Tuning a minibinder against a phospholipase D-like protein

The target is a phospholipase D-like domain-containing protein from Streptosporangiaceae.

Target sequence: MAVTEDGTVDGMGRGTDERRSSIDTATRTAPEAAKPQRPIGRDIKAVYPHRWTVPQPLWRQLFASARHQIDILVYSGLFLAENAGILQIITERAQAGAQVRIMLGDPTSPHVTARGADEGIGPDLMIARIKNAIKLYEPLQATEGVEVRLHRTVLYNSIYRADDNLLINLHAYATPAAQAPVMHIQASDDTSTATTYLTSIDHTWARAAPFGQADDQGT

Starting minibinder: SRRIAAFFVRNDAAFDRLSRAYRDYLRLRRERGVDEDDDADENFDLFMIFFGLKGLAGTDEPFDAEEFEEFLEFRAENRGNRELFRRAFN

Here is the predicted structure of the unmutated complex.
């Protein structure tokens, strides 16, 4: 179903990119040779029909590849928080110098309760999942470079990022995140599709609140 | 499930006990080499429901992972009765 009726947002986005590519002094005399042979945006690597169809090795490979930055932006993301092997990989990347930003829903945010209701599990179950995710991620902050924050924003998608690789879980109304598609994007330059999502991560991080020290850190 | 979830989110001490038991369960699973799960988000939901039901039976005994695994096997065998299961815990 086509949700956006006017396409006004689409037109604005396209116009902006074309303005920046005005080719002031470019010596382009013909269309770029690579254009006719590119199937779909050069930075989209795969689309998985459901989050549960993403192969488990791919999640491990994503985080293991990180040299500089890991971002996790979710409401709860329990499937990942419950994976000790992946959490160990994330810890090892942080010990090697990567920065790790984990953004979880604030259990008191009205957007958390609204999402729980929309998914059909109800607000309290969503809050419980998030509180559990906090308990699972909190000990990682003992590692230098790892920080967990709570956001009070509406998520149109969940994002799992390692450097220039993003797995974007595209939220759909009334549909659990596990059943919604995942798009793998790899940023290649400053005009990449990934830039929109990377910018959104930074905005969310800047507004998210650090939470107190974990009750279980060190035990 | 709505009543059990409501209880835990409103009772920090109970949630702490649930959380510790769940982390112990996850550690035991890892030691057994179980890395794959068909629906990891639902696993916590079911664990919370089971843990809450044990608490309603008036026991403070440590969580029994084998008993929970039996609960999961029973539910998997009765997957066609998921709606009945949900009704029992609402």
């Amino acid at each position: 179903m086509a949700v956006t009726e006017d396409g006004t947002v689409d037109g604005m986005g396209r116009g902006t990119d074309e303005r920046r590519s005005s080719i002031d002094t470019a010596t382009r005399t013909a269309p770029e040779a690579a254009k006719p042979q590119r199937p779909i945006g050069r930075d989209i690597k795969a689309v998985y029909p459901h989050r549960w169809t993403v192969p488990q090795p791919l999640w491990r490979q994503l985080f293991a590849s990180a040299r500089h930055q890991i971002d996790i932006l979710v409401y709860s993301g329990l499937f990942l928080a419950e994976n000790a092997g992946i959490l160990q990989i994330i810890t090892e990347r942080a010990q090697a110098g990567a920065q790790v930003r984990i953004m979880l829903g604030d259990p008191t945010s009205p957007h958390v309760t609204a999402r729980g209701a929309d998914e059909g599990i109800g607000p309290d179950l969503m809050i419980a999942r998030i509180k559990n995710a906090i308990k699972l991620y909190e000990p990682l902050q003992a590692t230098e470079g790892v920080e967990v924050r709570l956001h009070r924003t509406v998520l149109y998608n969940s994002i799992y990022r390692a450097d220039d690789n993003l797995l974007i879980n595209l939220h759909a109304y009334a549909t659990p995140a596990a059943q919604a598609p995942v798009m793998h994007i790899q940023a290649s330059d400053d005009t990449s599709t990934a830039t929109t999502y990377l910018t959104s991560i930074d905005h969310t991080w800047a507004r998210a609140a650090p939470f107190g020290q974990a009750d279980d850190q060190g035990t | 499930s709505r009543r059990i979830a409501a209880f835990f989110v409103r009772n920090d001490a109970a949630f702490d006990r649930l959380s510790r038991a769940y982390r112990d369960y996850l550690r035991l699973r890892r030691e057994r080499g179980v890395d794959e799960d068909d629906d990891a988000d639902e696993n916590f939901d079911l664990f919370m429901i089971f843990f809450g039901l044990k608490g309603l039976a008036g026991t403070d005994e440590p969580f029994d992972a084998e008993e929970f695994e039996e609960f999961l096997e029973f539910r998997a065998e009765n997957r066609g009765n998921r709606e009945l299961f949900r009704r029992a815990f609402n």

All structures and binding outcomes here are computed predictions, untested by experiment.

The first variant pairs D35A with N43L and is predicted to stabilize the complex. Neither position, in a loop and helix 3 respectively, steadily touches the target before or after. Nearby, the binder's D41 gains a salt bridge to the target's R129, so the benefit may be indirect. The swaps share the credit, and this becomes the current lead.

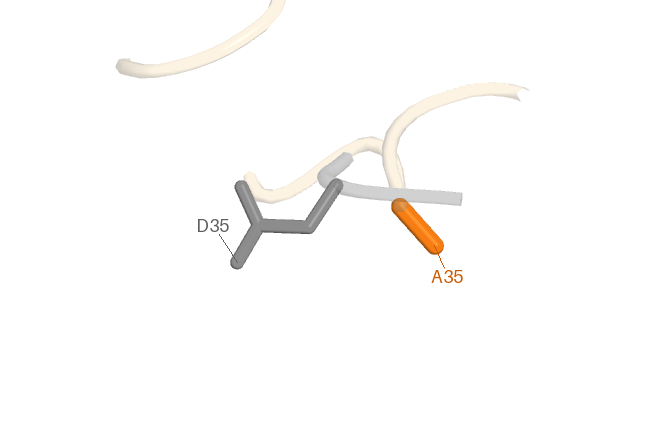
D35A, with no target residue close enough to draw; close-ups show old side chains in gray, new ones in orange and target residues in blue. In every panel, a dashed line is a polar contact in that particular model; some don't hold up in repeat predictions, and the text doesn't count them.

With F44Y, binding probably deteriorates sharply. Both rings pack from helix 3 against the target's L78, A128, R129 and N132, but the binder's F15 and D39 lose contacts. Tyrosine adds only a hydroxyl, which this pocket may lack the room or hydrogen-bonding partner to accommodate. F44 stays.

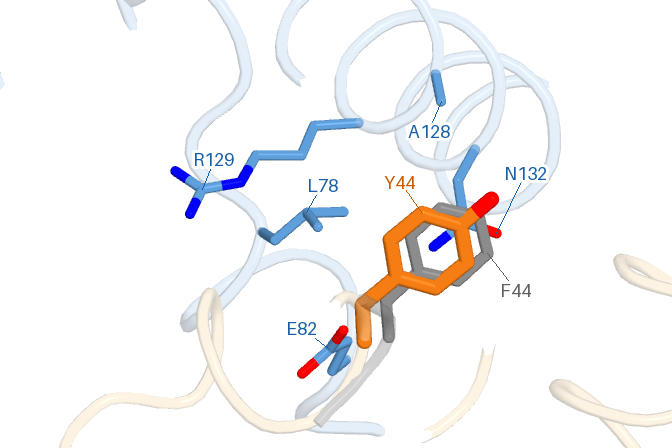
F44Y among the target's L78, E82, A128, R129 and N132.

R30D yields a binder predicted to grip more firmly. In helix 2, arginine packs against the target's A84, which the shorter aspartate only grazes. The binder's R29 now hydrogen-bonds to the backbone of the target's E82, and its F89 meets the target's L125. These gains may outweigh contacts lost by the binder's Y22 and D39. R30D joins the current lead.

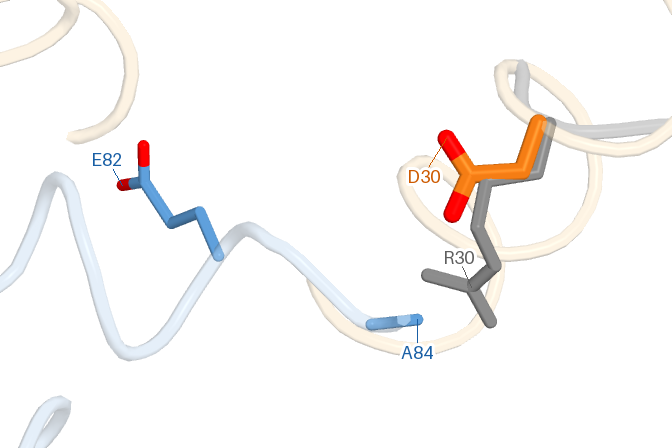
R30D near the target's E82 and A84.

A21G leaves the modelled complex about as stable as before. Neither residue at this helix 2 position holds a contact with the target. Glycine tends to loosen helices, and the binder's D12 loses its salt bridge to the target's K131, but at no evident cost. The swap is not kept.

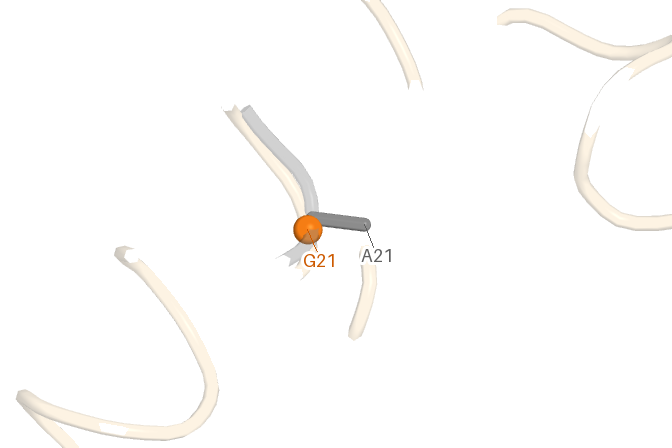
A21G, with no target residue in range.

For Y22L with D30E, binding probably falls steeply. In helix 2, Y22 both packs against and hydrogen-bonds to the target's E82. Leucine has no hydroxyl to offer and merely brushes E82 and N132, while the new glutamate skims the target's G85. The binder's R23, R29 and F89 lose contacts too, though D41 gains backbone hydrogen bonds. Losing the tyrosine is a plausible cause, but D30E may contribute. Both are dropped.

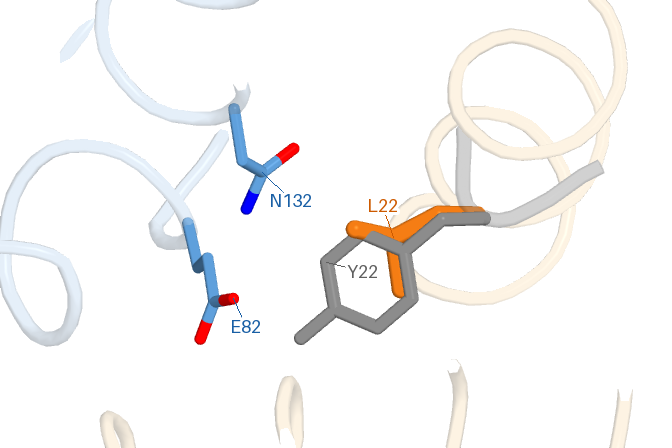
Y22L beside the target's E82 and N132.

E66A with E73R gives a binder expected to hold on about as firmly as the current lead. Both sit in helix 4, without lasting target contacts in either form, which may be why the sizeable shift in charge matters so little. Neither is kept.

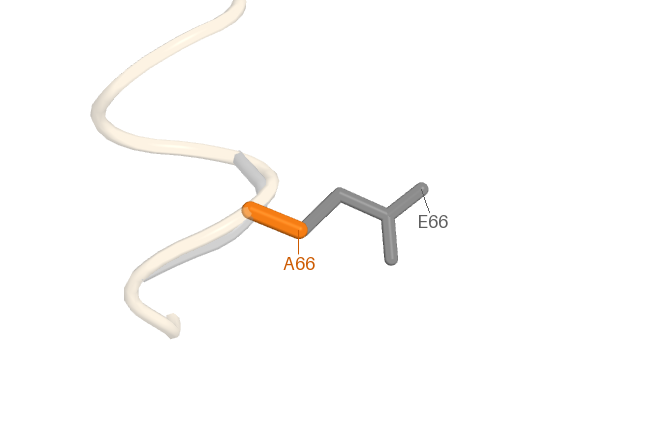
E66A, with the old binder laid onto the new pose and no target residue nearby.

S19A leaves predicted stability essentially unchanged. The helix 2 serine lightly touches the target's N132 and K135, whereas alanine packs against K135, and the binder's L26 picks up the target's L136. The extra packing brings no clear advantage, so serine stays.

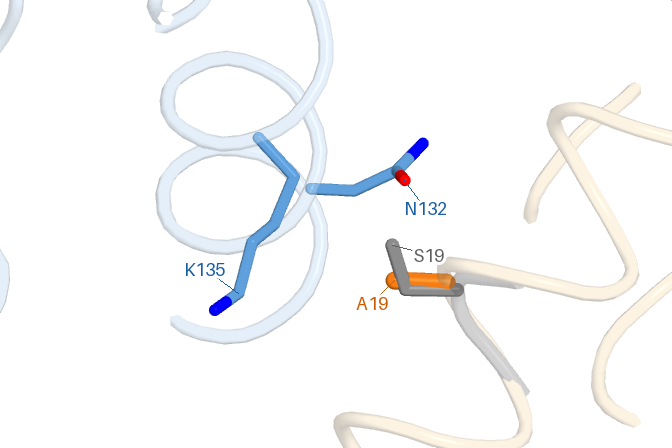
S19A next to the target's N132 and K135.

When S19A is combined with E36P, binding probably stays much the same. Alanine again meets the target's K135, and loop position 36 remains out of contact. Further along that loop, the binder's A40 reaches the target's L78, and D41 trades its salt bridge with the target's R51 for one with R129. Either arginine seems an acceptable partner. The current lead stands.

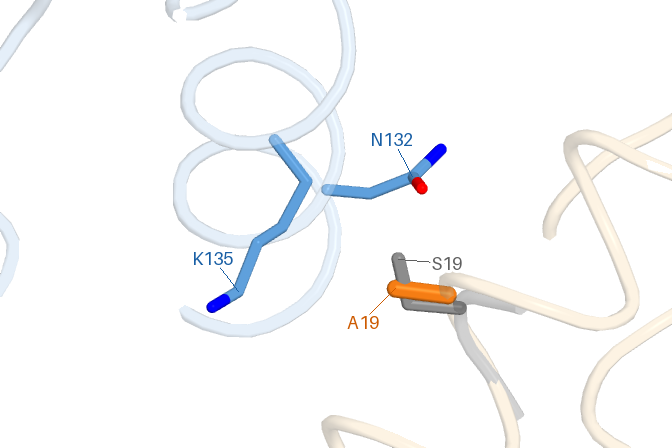
S19A in the variant with E36P, alongside the target's N132 and K135.

D12W with F44H yields a far weaker predicted grip. The variant cannot be placed on the target with confidence, so its contacts are unknown. Tryptophan removes the helix 2 charge that paired with the target's K131, and histidine puts a smaller, polar ring where F44 was packed. A21G lost that same salt bridge harmlessly, which casts suspicion on F44H, although tryptophan's bulk could also matter. Both are discarded.

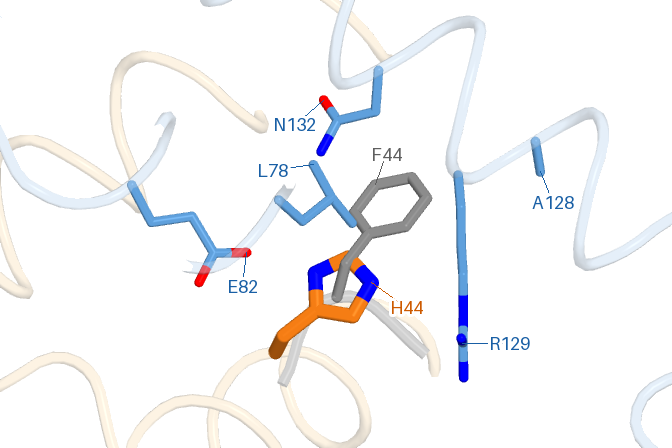
F44H laid onto the earlier design's pose, with the target's L78, E82, A128, R129 and N132.

F15Y with D41K is predicted to destabilize the complex severely. Again, no reliable binding arrangement emerges. In the current lead, F15 packs from helix 2 against the target's A128, K131 and N132, while D41 pairs with its R51. An added hydroxyl could crowd the first site, and lysine could be repelled at the second, but the effects cannot be separated. Neither swap survives.

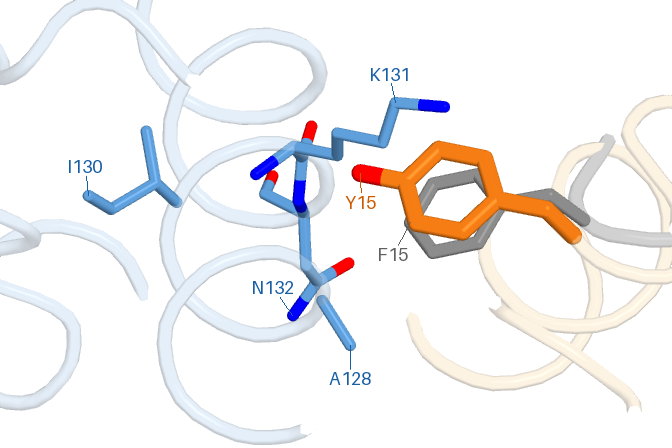
F15Y laid onto the earlier design's pose, with the target's A128, I130, K131 and N132.

For F7Y, binding probably persists unchanged. This helix 1 position has no stable target contact with either ring. The hydroxyl that appears costly at binder position 44 is tolerated here, presumably because it stays out of the interface. F7 is retained.

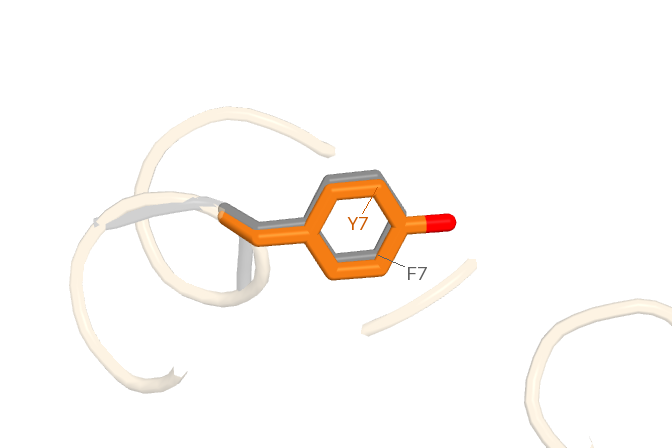
F7Y, too far from the target for any of its residues to be drawn.

D39E with A40E gives a binder predicted to grip about as well as the current lead. In the loop, D39 bridges to the target's R51 and packs against A178, while E39 hydrogen-bonds to the target's Q179 instead. Position 40 goes from grazing the target's E82 to taking over the R51 bridge and packing against W52 and F79. One acid appears to substitute for another, and the pair is not adopted.

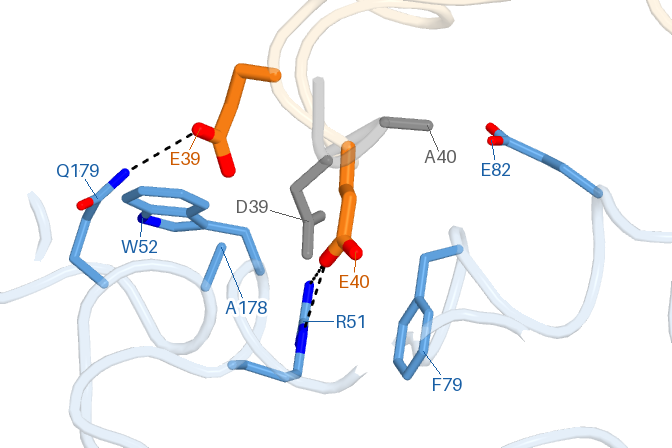
D39E and A40E with the target's R51, W52, F79, E82, A178 and Q179.

R23L with A40E greatly destabilizes the modelled complex. The binder adopts a different pose. Its helix 2 arginine had packed against the target's L136, but leucine finds no lasting partner, and the new glutamate only brushes the target's R42. Since A40E was tolerated alongside D39E, R23L is the likelier culprit, though it is not tested alone. The current lead is unchanged.

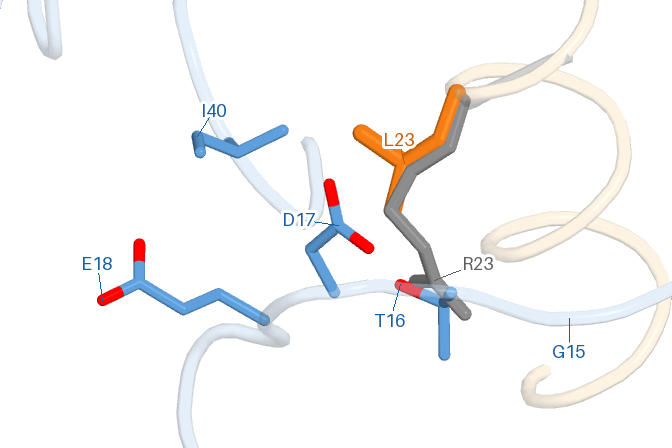
R23L, with the old binder laid onto the new pose, near the target's G15, T16, D17, E18 and I40.

With A13E and M48L, binding probably weakens. Position 13 in helix 2 stays off the target, and position 48 in helix 3 lightly touches the target's L125 and A128 as either residue. The binder's D41 even gains a hydrogen bond to the backbone of the target's F79. The contacts do not explain the decline, and both swaps are set aside.

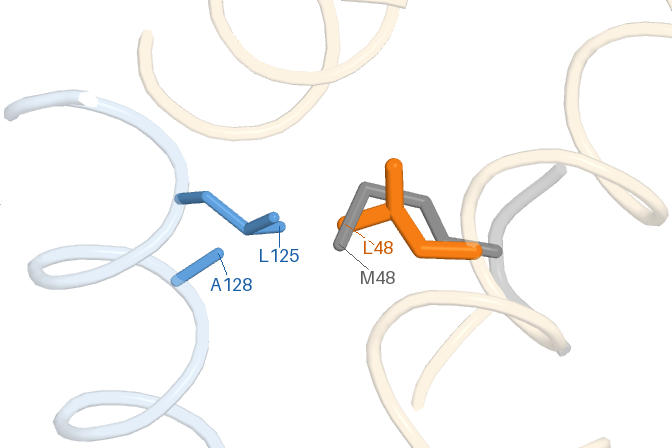
M48L facing the target's L125 and A128.

V9D with R29W yields a binder expected to hold on far less firmly. From helix 1, V9 packs against the target's D124, I127 and A128 and makes a backbone hydrogen bond to K131. Aspartate gives these up and brings a negative charge close to D124, probably causing repulsion. In helix 2, tryptophan loses R29's hydrogen bond to the target's E82 backbone. The binder's A5 and D12 also shed contacts. Either swap could hurt, and neither is kept.

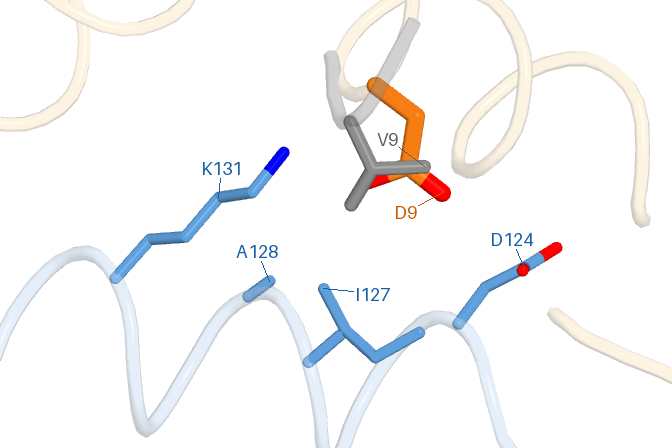
V9D among the target's D124, I127, A128 and K131.

E67D makes no real difference to predicted stability. It shortens a helix 4 side chain while preserving its charge, and neither version engages the target. E67 stays.

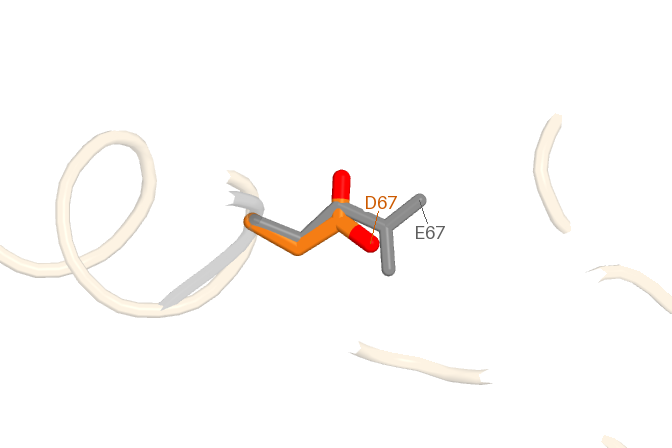
E67D, with no target residue within reach.

For R32N, binding probably holds level. The swap removes a positive charge from helix 2, but neither residue makes a steady target contact, so there seems little to lose. It is not carried forward.

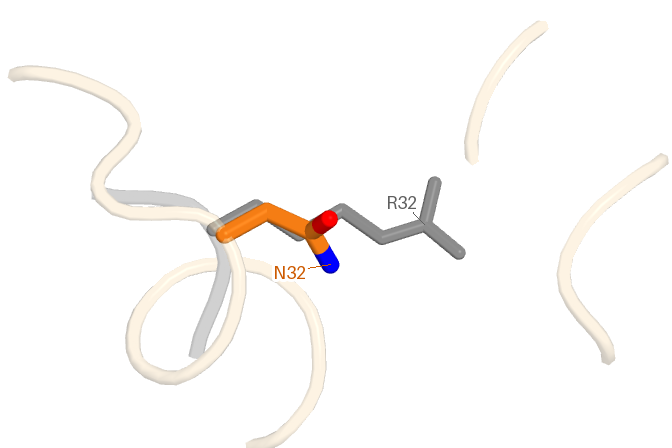
R32N, with no target residue close by.

A5R gives a much weaker predicted grip. The helix 1 alanine packs against the target's D124 and L125. Arginine retains only L125 and forms no salt bridge with D124, although the binder's M48 gains packing on the target's A128. The likely problem is size, with a long side chain unable to fit where the binder's helix lies close to the target. A5 remains.

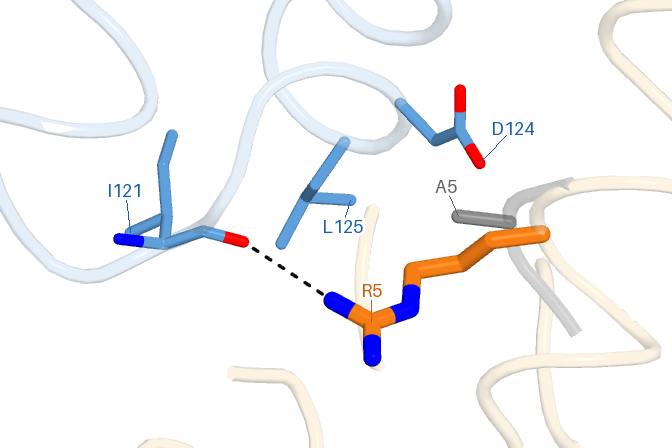
A5R beside the target's I121, D124 and L125.

The best design overall carries R30D, D35A and N43L. It has a confidently modelled interface and is predicted to bind far better than the start, even though none of the new side chains makes a firm target contact.

Final minibinder: SRRIAAFFVRNDAAFDRLSRAYRDYLRLRDERGVAEDDDADELFDLFMIFFGLKGLAGTDEPFDAEEFEEFLEFRAENRGNRELFRRAFN

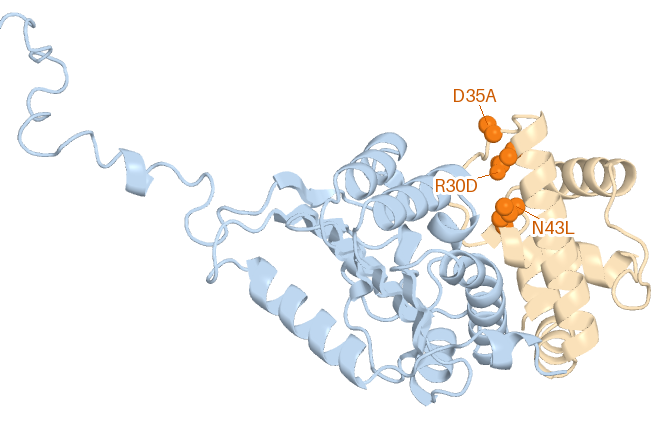
The final complex, with the target in pale blue, the binder in pale orange and side chains that differ from the start as orange spheres.

The predictions favor close, mostly nonpolar packing along the target's helix from D124 to L136. On the binder, that means a small alanine at 5, valine at 9, and phenylalanines at 15 and 44, with F89 also reaching the target's L125. Around the target's E82, they favor the binder's Y22 and R29 as hydrogen-bond donors, L26 for packing, and aspartate over arginine at 30. The binder's R23 covers the target's L136.

Acidic binder residues suit the target's positive charges: D12 pairs with K131, D16 with K135, D45 with R129, and D39 and D41 with R51. Some of these bridges can move or lapse at little predicted cost.

The clearest things to avoid on the binder, on these predictions, are arginine at 5 and tyrosine at 44. Paired swaps also caution against an acid at 9, lysine at 41, histidine at 44, and replacing F15, Y22, R23 or R29. The swaps tried in helix 4 and at binder positions 7, 19, 21 and 32 make little predicted difference.